Scientist: How can an antibody cover a patch where aromatic and aliphatic side chains lie beside charged ones? It has to shield the oily groups from water without stranding a charge. That is the problem at this site on Moesin/ezrin/radixin homolog 1.

The target sequence is: MPKAVNVRVTTIDAELEFAIQPNTTGKQLFDQVVKTIGLREIWFFGLQYTDTKSFSTWLKLNKKVMVQDVKKESPLQFKFRAKFYPEDVAEELIQDITLRLFYLQVLSVDTHDGWTIGKYLNFNCQQQ

The starting antibody Fv is: VH: QVQLQESGPGLVKPSQTLSLTCSFSGFSLSTPGVGVGWIRQPSGKGLEWLAYISSNDKKYYNPSLKSRLTISKDTSKNQVSLKITSVTAADTAVYFCARIVIKVIDYWGQGTLVTVSS VL: DIQMTQSTSSLSASVGDRVTITCRASQRISSYLAWYQQKPGKAVKLLIYYRKYLQSGVPSRFSGSGSGTDYTLTISSLQQEDFATYFCQQSYSNSFTFGQGTKLEIK

Predicted structure:
Amino acid sequence: MPKAVNVRVTTIDAELEFAIQPNTTGKQLFDQVVKTIGLREIWFFGLQYTDTKSFSTWLKLNKKVMVQDVKKESPLQFKFRAKFYPEDVAEELIQDITLRLFYLQVLSVDTHDGWTIGKYLNFNCQQQ
Amino acid sequence: QVQLQESGPGLVKPSQTLSLTCSFSGFSLSTPGVGVGWIRQPSGKGLEWLAYISSNDKKYYNPSLKSRLTISKDTSKNQVSLKITSVTAADTAVYFCARIVIKVIDYWGQGTLVTVSS
Amino acid sequence: DIQMTQSTSSLSASVGDRVTITCRASQRISSYLAWYQQKPGKAVKLLIYYRKYLQSGVPSRFSGSGSGTDYTLTISSLQQEDFATYFCQQSYSNSFTFGQGTKLEIK
Repeated sequence: MPKAVNVRVTTIDAELEFAIQPNTTGKQLFDQVVKTIGLREIWFFGLQYTDTKSFSTWLKLNKKVMVQDVKKESPLQFKFRAKFYPEDVAEELIQDITLRLFYLQVLSVDTHDGWTIGKYLNFNCQQQ
Repeated sequence: QVQLQESGPGLVKPSQTLSLTCSFSGFSLSTPGVGVGWIRQPSGKGLEWLAYISSNDKKYYNPSLKSRLTISKDTSKNQVSLKITSVTAADTAVYFCARIVIKVIDYWGQGTLVTVSS
Repeated sequence: DIQMTQSTSSLSASVGDRVTITCRASQRISSYLAWYQQKPGKAVKLLIYYRKYLQSGVPSRFSGSGSGTDYTLTISSLQQEDFATYFCQQSYSNSFTFGQGTKLEIK
């Protein structure tokens, strides 16, 4: 078996640890995260990493994790964060974990970290 | 540290307009998902939501009172104002302002008593 | 308007008791429910938001649960400082409404 790679994913209020394979895609890692926290309203969220030049970058879900320029460390570090802010929370968000993640992110010092506010009310798998 | 403080007239005569100001600190109304609103409580009674205004200037009013309410903000002064027209004795209450974040009322002011009396 | 009903207006209990306060909505409100504590002369304090999440600084003896139309606030071991009035509140609609309150008194 190929050697597993340890990954730490930090949501705004929790740390999660996973083992991935060298050929694991961003989508597969994302799906593990959302399943673990019980999140079903997934289209607002993404995974951020620090690249080798120390910039915050959104993980491409349609590519292998290991071919992306993730800072090499053990475990690999990712942040699970809202990428898109819904225009009307009550009409778009139903699940309590979703509401909590948005609430905490608004309160954090990282509230402006890559958010897109606006008119994208019907997302069609923008992270494909 | 989040703080909100209400200011108002204390005493208002029937048929007049009640004007309230909420001055706040420790947050900005320019932050997406943030708003400020008003709740009142008549003596010995429950809480009644009045209105709130969001950072994107959307305004939400209690429908039973909407014709008498006006909410506005001055983001540069960190203030939110509420006006209630044509007051009666039924408007006598403690008035609270509060911060709302993603539909959570997480910090409340201490409240200010407004009495409507001749 | 969504009506919030707290069927018990007053509740007597002793320090150390487990206390449950109930709240019913006139329609389903999903996770848009909060609980507040009010004491005379003090600011209203948020305890629980989105049905079950504990606000920062609130003791872990407080918890929230429920779904659909039926919700509860539980204090697992009542302390002297917990004697207060408790309100539930829905934010599912943009016209927030509160329950009438449950006053928790020393037995």

Colleague: The structures and binding effects here are all computed predictions, with no experimental measurements behind them. HC and LC mark the binder's heavy and light chains, and numbering runs sequentially along each chain, without an antibody numbering scheme.

Scientist: Take HC serine 54 to threonine, in CDR-H2. The serine has no steady contact with the target. Is binding lost?

Colleague: No, it's predicted to be preserved. Threonine makes no lasting contact either, so its extra methyl probably has nothing to act on. The starting antibody remains our working design.

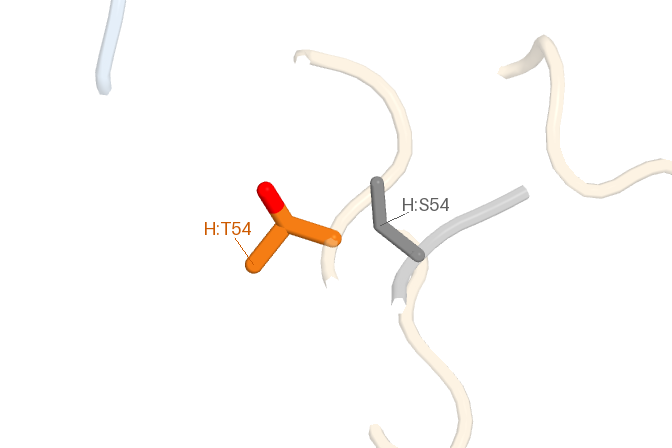
HC serine 54 to threonine, with the old side chain gray and the new one orange; target residues, otherwise blue, are too distant to be drawn. In every panel, a dashed line is a polar contact in that particular model; a bond that most other predictions lack is treated as absent in the text.

Scientist: HC Ile102, in CDR-H3, rests against target Tyr85, Val89 and Val106. After changing isoleucine 102 to valine, how well does the antibody bind?

Colleague: Better than before, the prediction says. HC Val102 keeps target Val89 and Val106, leaves Tyr85, and picks up Phe102 and Tyr103. The shorter side chain may settle more easily against that helix. This becomes the working design.

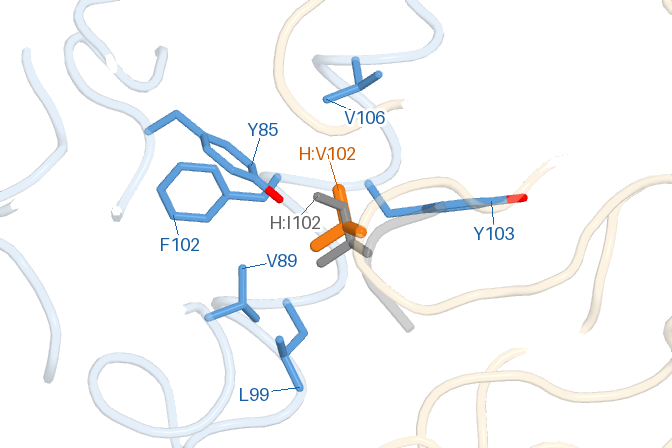
HC isoleucine 102 to valine, with target Tyr85, Val89, Leu99, Phe102, Tyr103 and Val106.

Scientist: In the same loop, HC Val104 touches target Tyr103. Would you keep or drop the valine 104 to isoleucine variant?

Colleague: Drop it; predicted binding suffers. Isoleucine still meets target Tyr103, and CDR-H2 gains contacts with target Glu87 and Asp88. However, HC Val101 loses target Leu107, LC Tyr50 loses target Tyr103, and LC Arg51 loses its salt bridge to target Asp96. The added bulk may shift the whole antibody.

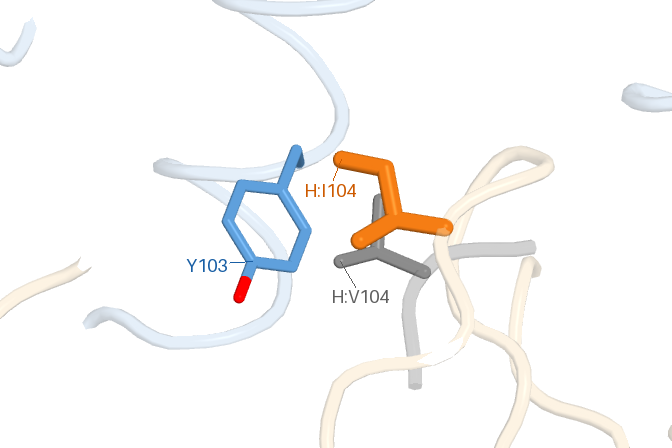
HC valine 104 to isoleucine, with target Tyr103.

Scientist: LC Tyr53, in CDR-L2, lies against target Asp96 and Arg100. Is tyrosine 53 to alanine a neutral change for binding?

Colleague: Yes, neutral as modelled. Alanine only grazes target Arg100. LC Ser31 gains a hydrogen bond to the backbone of target Ile94, while LC Gln55 loses one to target Tyr103. The ring seems dispensable, though the working design retains it.

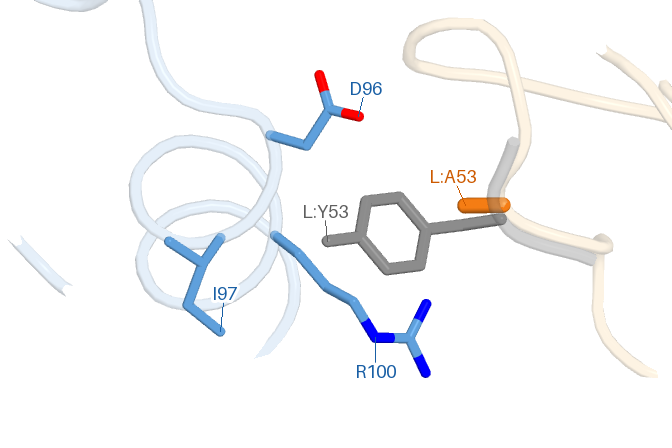
LC tyrosine 53 to alanine, with target Asp96, Ile97 and Arg100.

Scientist: HC Arg99, at the base of CDR-H3, just brushes target Leu107. Is binding weaker or stronger with arginine 99 to leucine?

Colleague: Far weaker, by prediction, and no reliable bound arrangement emerges. That faint contact doesn't explain so large an effect; perhaps arginine supports the loop's shape. It stays.

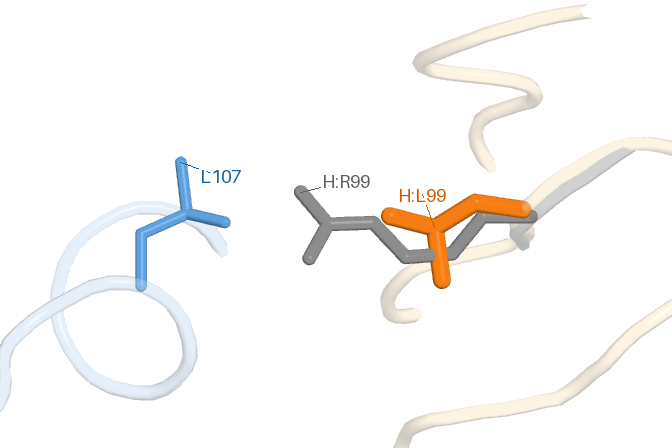
HC arginine 99 to leucine, overlaid on the working design's pose, with target Leu107.

Scientist: LC Tyr50, in CDR-L2, sits against target Leu99, Arg100 and Tyr103. Describe what tyrosine 50 to tryptophan does to predicted affinity.

Colleague: Predicted affinity falls, so tyrosine stays. Tryptophan touches the same residues, which leaves the loss unexplained by contacts alone. Its larger ring may fit less comfortably.

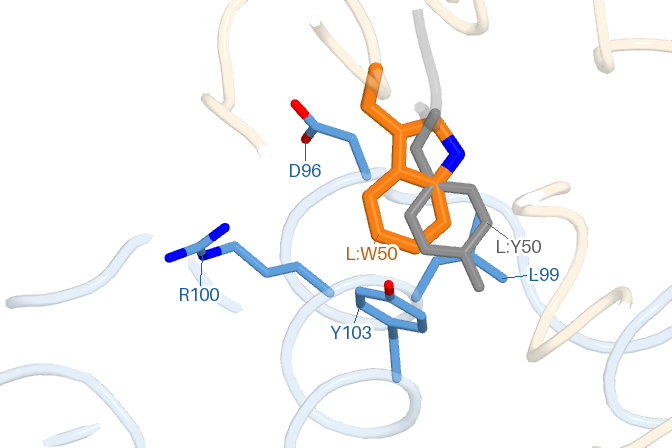
LC tyrosine 50 to tryptophan, with target Asp96, Leu99, Arg100 and Tyr103.

Scientist: HC Gly33, in CDR-H1, hardly reaches target Tyr85. Is binding lost with glycine 33 to glutamate?

Colleague: Yes, predicted binding declines sharply, and the change is discarded. The antibody can't be placed with confidence, so any explanation is tentative. A carboxylate near target Tyr85, Val89 and Val106 might give up its water without finding a positive partner.

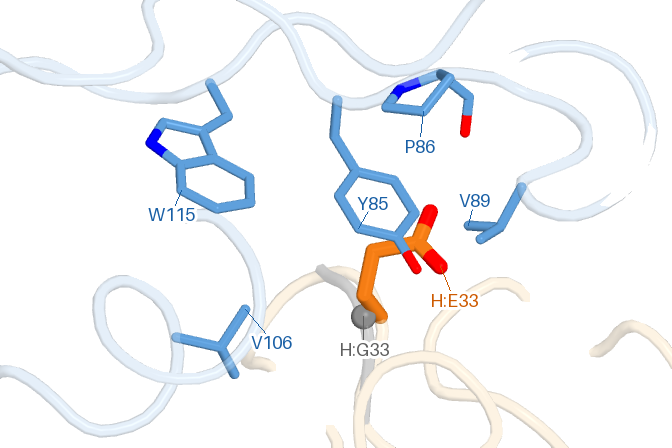
HC glycine 33 to glutamate, overlaid on the working design's pose, with target Tyr85, Pro86, Val89, Val106 and Trp115.

Scientist: LC Tyr92, in CDR-L3, leans on target Ala90. How well does the antibody bind after tyrosine 92 to arginine?

Colleague: It's expected to bind better. Arginine keeps the contact with target Ala90 and adds a salt bridge to target Glu91. Its hydrocarbon stem probably stands in for the ring while its tip pairs with the acid. The working design takes this change.

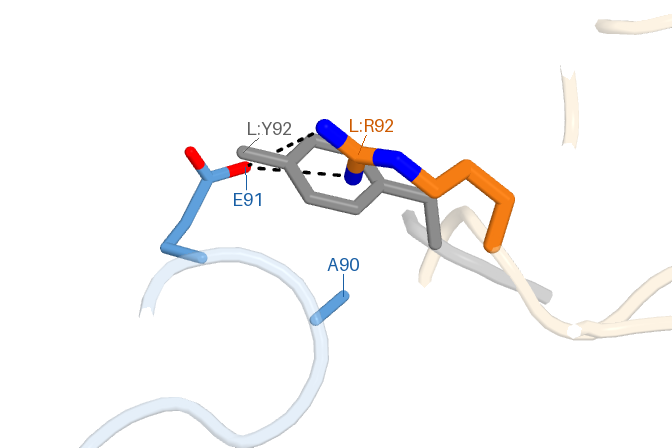
LC tyrosine 92 to arginine, with target Ala90 and Glu91.

Scientist: Consider HC aspartate 106 to isoleucine together with LC tyrosine 32 to arginine. The aspartate, in CDR-H3, skims target Tyr103 and Leu107. The tyrosine, in CDR-L1, contacts target Val89, Ala90 and Leu99 and hydrogen-bonds to the backbone of Val89 and Leu93. Keep this variant or drop it?

Colleague: Drop it; computed binding suffers. HC Ile106 presses against target Tyr103 and Leu107. LC Arg32 bonds to the backbone of target Leu93 and Ile94 but loses the ring's nonpolar contacts. Among other shifts, HC Val102 leaves target Val106 and LC Tyr50 leaves target Tyr103. Lost packing could be responsible, but neither change can be blamed alone.

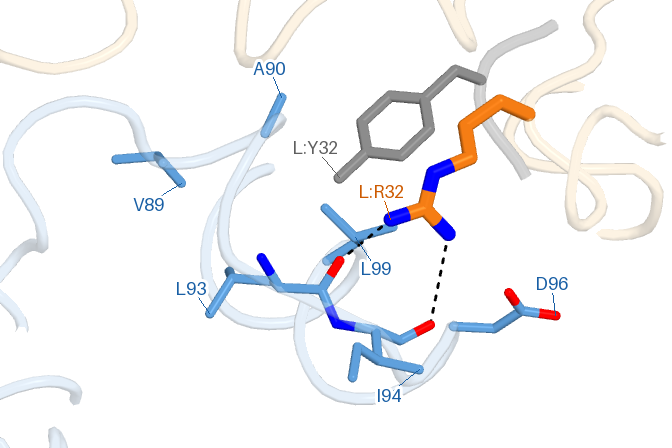
LC tyrosine 32 to arginine, with target Val89, Ala90, Leu93, Ile94, Asp96 and Leu99.

Scientist: LC Gln55, in CDR-L2, hydrogen-bonds to target Tyr103. Is glutamine 55 to histidine neutral for binding?

Colleague: Yes, it's predicted to be neutral. Histidine loses the bond and scarcely meets that tyrosine, suggesting the bond is worth little over one to water. The working design keeps glutamine.

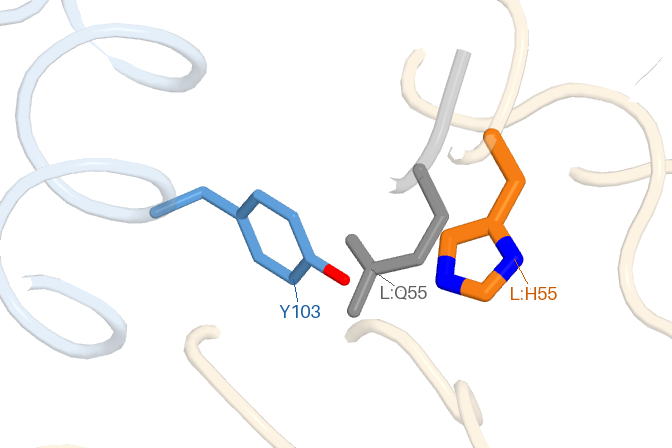
LC glutamine 55 to histidine, with target Tyr103.

Scientist: Return to LC Arg92, which touches target Ala90 and pairs with Glu91. Weaker or stronger with arginine 92 to valine?

Colleague: Weaker, in the prediction. Valine cannot form the salt bridge and only just reaches target Ala90. Together with the tyrosine comparison, this suggests that reach and positive charge matter here. Arginine stays.

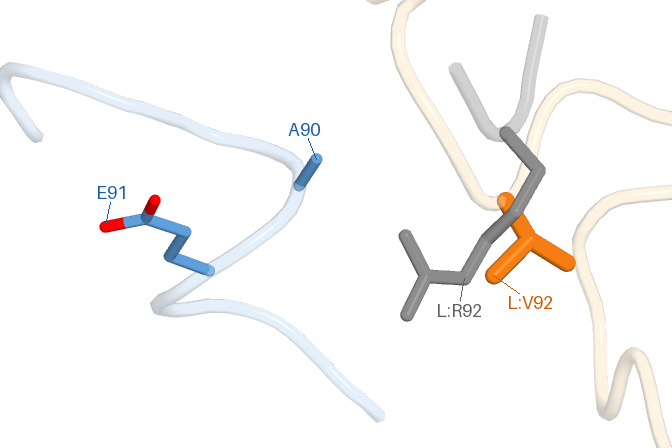
LC arginine 92 to valine, with target Ala90 and Glu91.

Scientist: HC Lys103, in CDR-H3, now rests on target Val89. Describe the effect of lysine 103 to arginine on predicted affinity.

Colleague: Predicted affinity rises. Arginine covers both target Val89 and Ala90. The charge is unchanged, so the gain plausibly comes from its broader, flatter end covering more surface. This joins the working design.

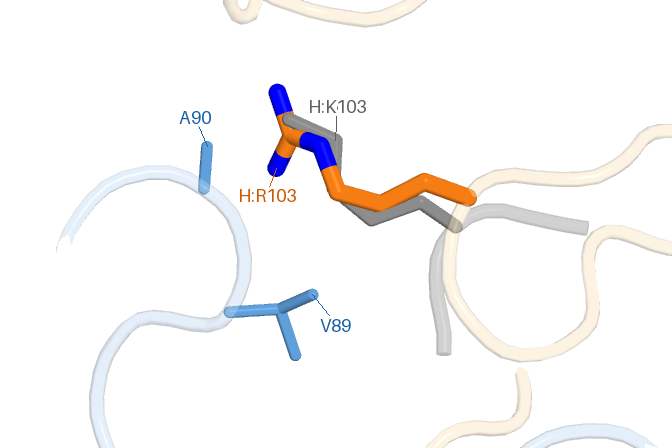
HC lysine 103 to arginine, with target Val89 and Ala90.

Scientist: LC Tyr32 still contacts target Val89, Ala90 and Leu99 and bonds to the target backbone. Is binding lost with tyrosine 32 to phenylalanine?

Colleague: No, modelled binding is preserved. The backbone bonds go, but the ring's contacts remain. HC Val102 gains target Tyr85, HC Arg103 forms a salt bridge with target Asp88, and LC Ser31 moves its hydrogen bond from target Ile94 to Asp96. The ring may matter more than the hydroxyl, or those gains may compensate. The working design keeps tyrosine.

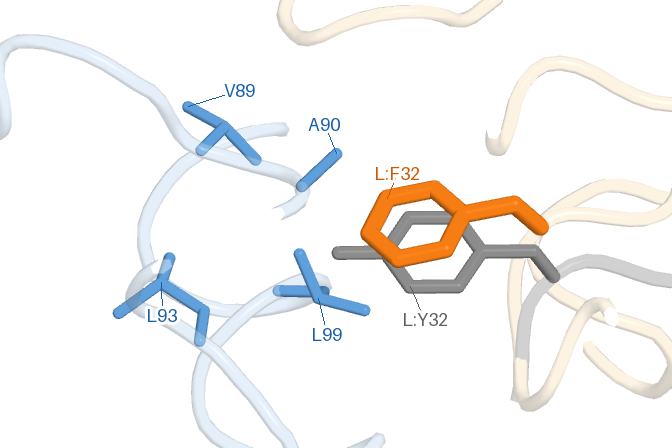
LC tyrosine 32 to phenylalanine, with target Val89, Ala90, Leu93 and Leu99.

Scientist: Now combine HC glycine 33 to leucine with LC tyrosine 49 to leucine. The glycine grazes target Tyr85; the tyrosine, a framework residue, hydrogen-bonds to target Arg100 and touches Tyr103. How well does this variant bind?

Colleague: Probably better than before, going by the prediction, and both changes are carried forward. HC Leu33 nestles against target Tyr85, Phe102 and Val106. LC Leu49 keeps target Tyr103 but loses the Arg100 bond. HC Asp106 gains a hydrogen bond to target Tyr103, and LC Ser31 one to the backbone of target Asp96, while HC Pro32 leaves target Ile117 and HC Val102 leaves target Val106. Leucine may suit the oily patch where glutamate did not, but neither change appears alone, so the credit can't be divided.

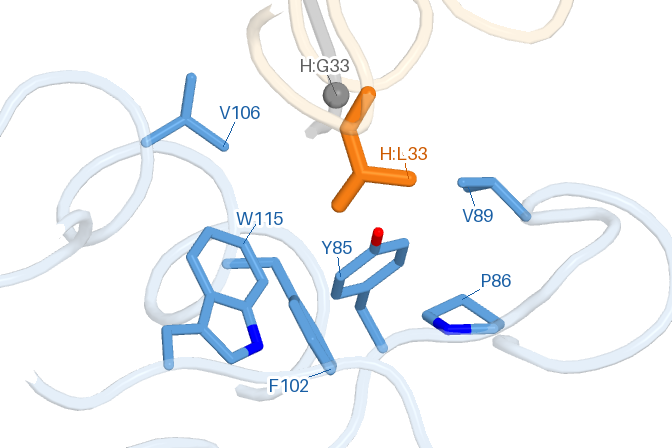
HC glycine 33 to leucine, with target Tyr85, Pro86, Val89, Phe102, Val106 and Trp115.

Scientist: Which design comes out best overall?

Colleague: That one, with HC Leu33, Val102 and Arg103 and LC Leu49 and Arg92. It is predicted to bind far better than the start, with a confidently modelled interface.

Its sequence is: VH: QVQLQESGPGLVKPSQTLSLTCSFSGFSLSTPLVGVGWIRQPSGKGLEWLAYISSNDKKYYNPSLKSRLTISKDTSKNQVSLKITSVTAADTAVYFCARIVVRVIDYWGQGTLVTVSS VL: DIQMTQSTSSLSASVGDRVTITCRASQRISSYLAWYQQKPGKAVKLLILYRKYLQSGVPSRFSGSGSGTDYTLTISSLQQEDFATYFCQQSRSNSFTFGQGTKLEIK

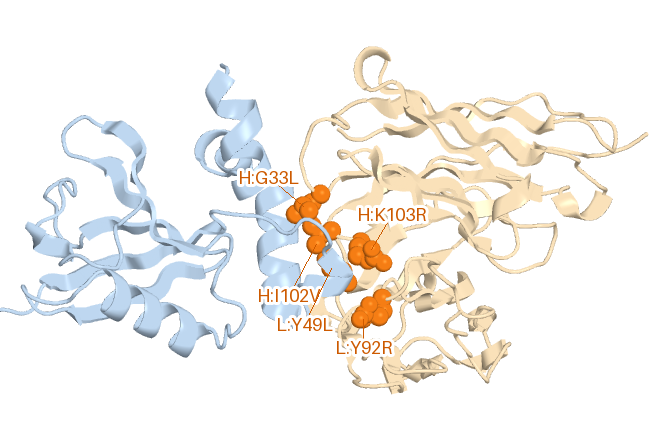
The whole final complex, with the target pale blue, the binder pale orange, and side chains that differ from the start as orange spheres.

Scientist: So what does this target want from a binder?

Colleague: The predictions favor a nonpolar centre, with HC Leu33 and compact valines at HC 101, 102 and 104 covering target Tyr85, Val89, Phe102, Tyr103 and Val106. Beside them, single aromatic rings at LC 32 and 50 meet target Leu99. At the edge they favor positive side chains: LC Arg92 for target Glu91, LC Arg51 and Lys52 for target Asp96, and HC Arg103 across target Val89 and Ala90. The case for HC 101 and LC 51 and 52 rests on contacts alone.

HC 54 and LC 53 and 55 appear more forgiving. The predictions argue against extra bulk at HC 102, HC 104 or LC 50 and a short nonpolar residue at LC 92, and most strongly against glutamate at HC 33 or leucine in place of HC Arg99.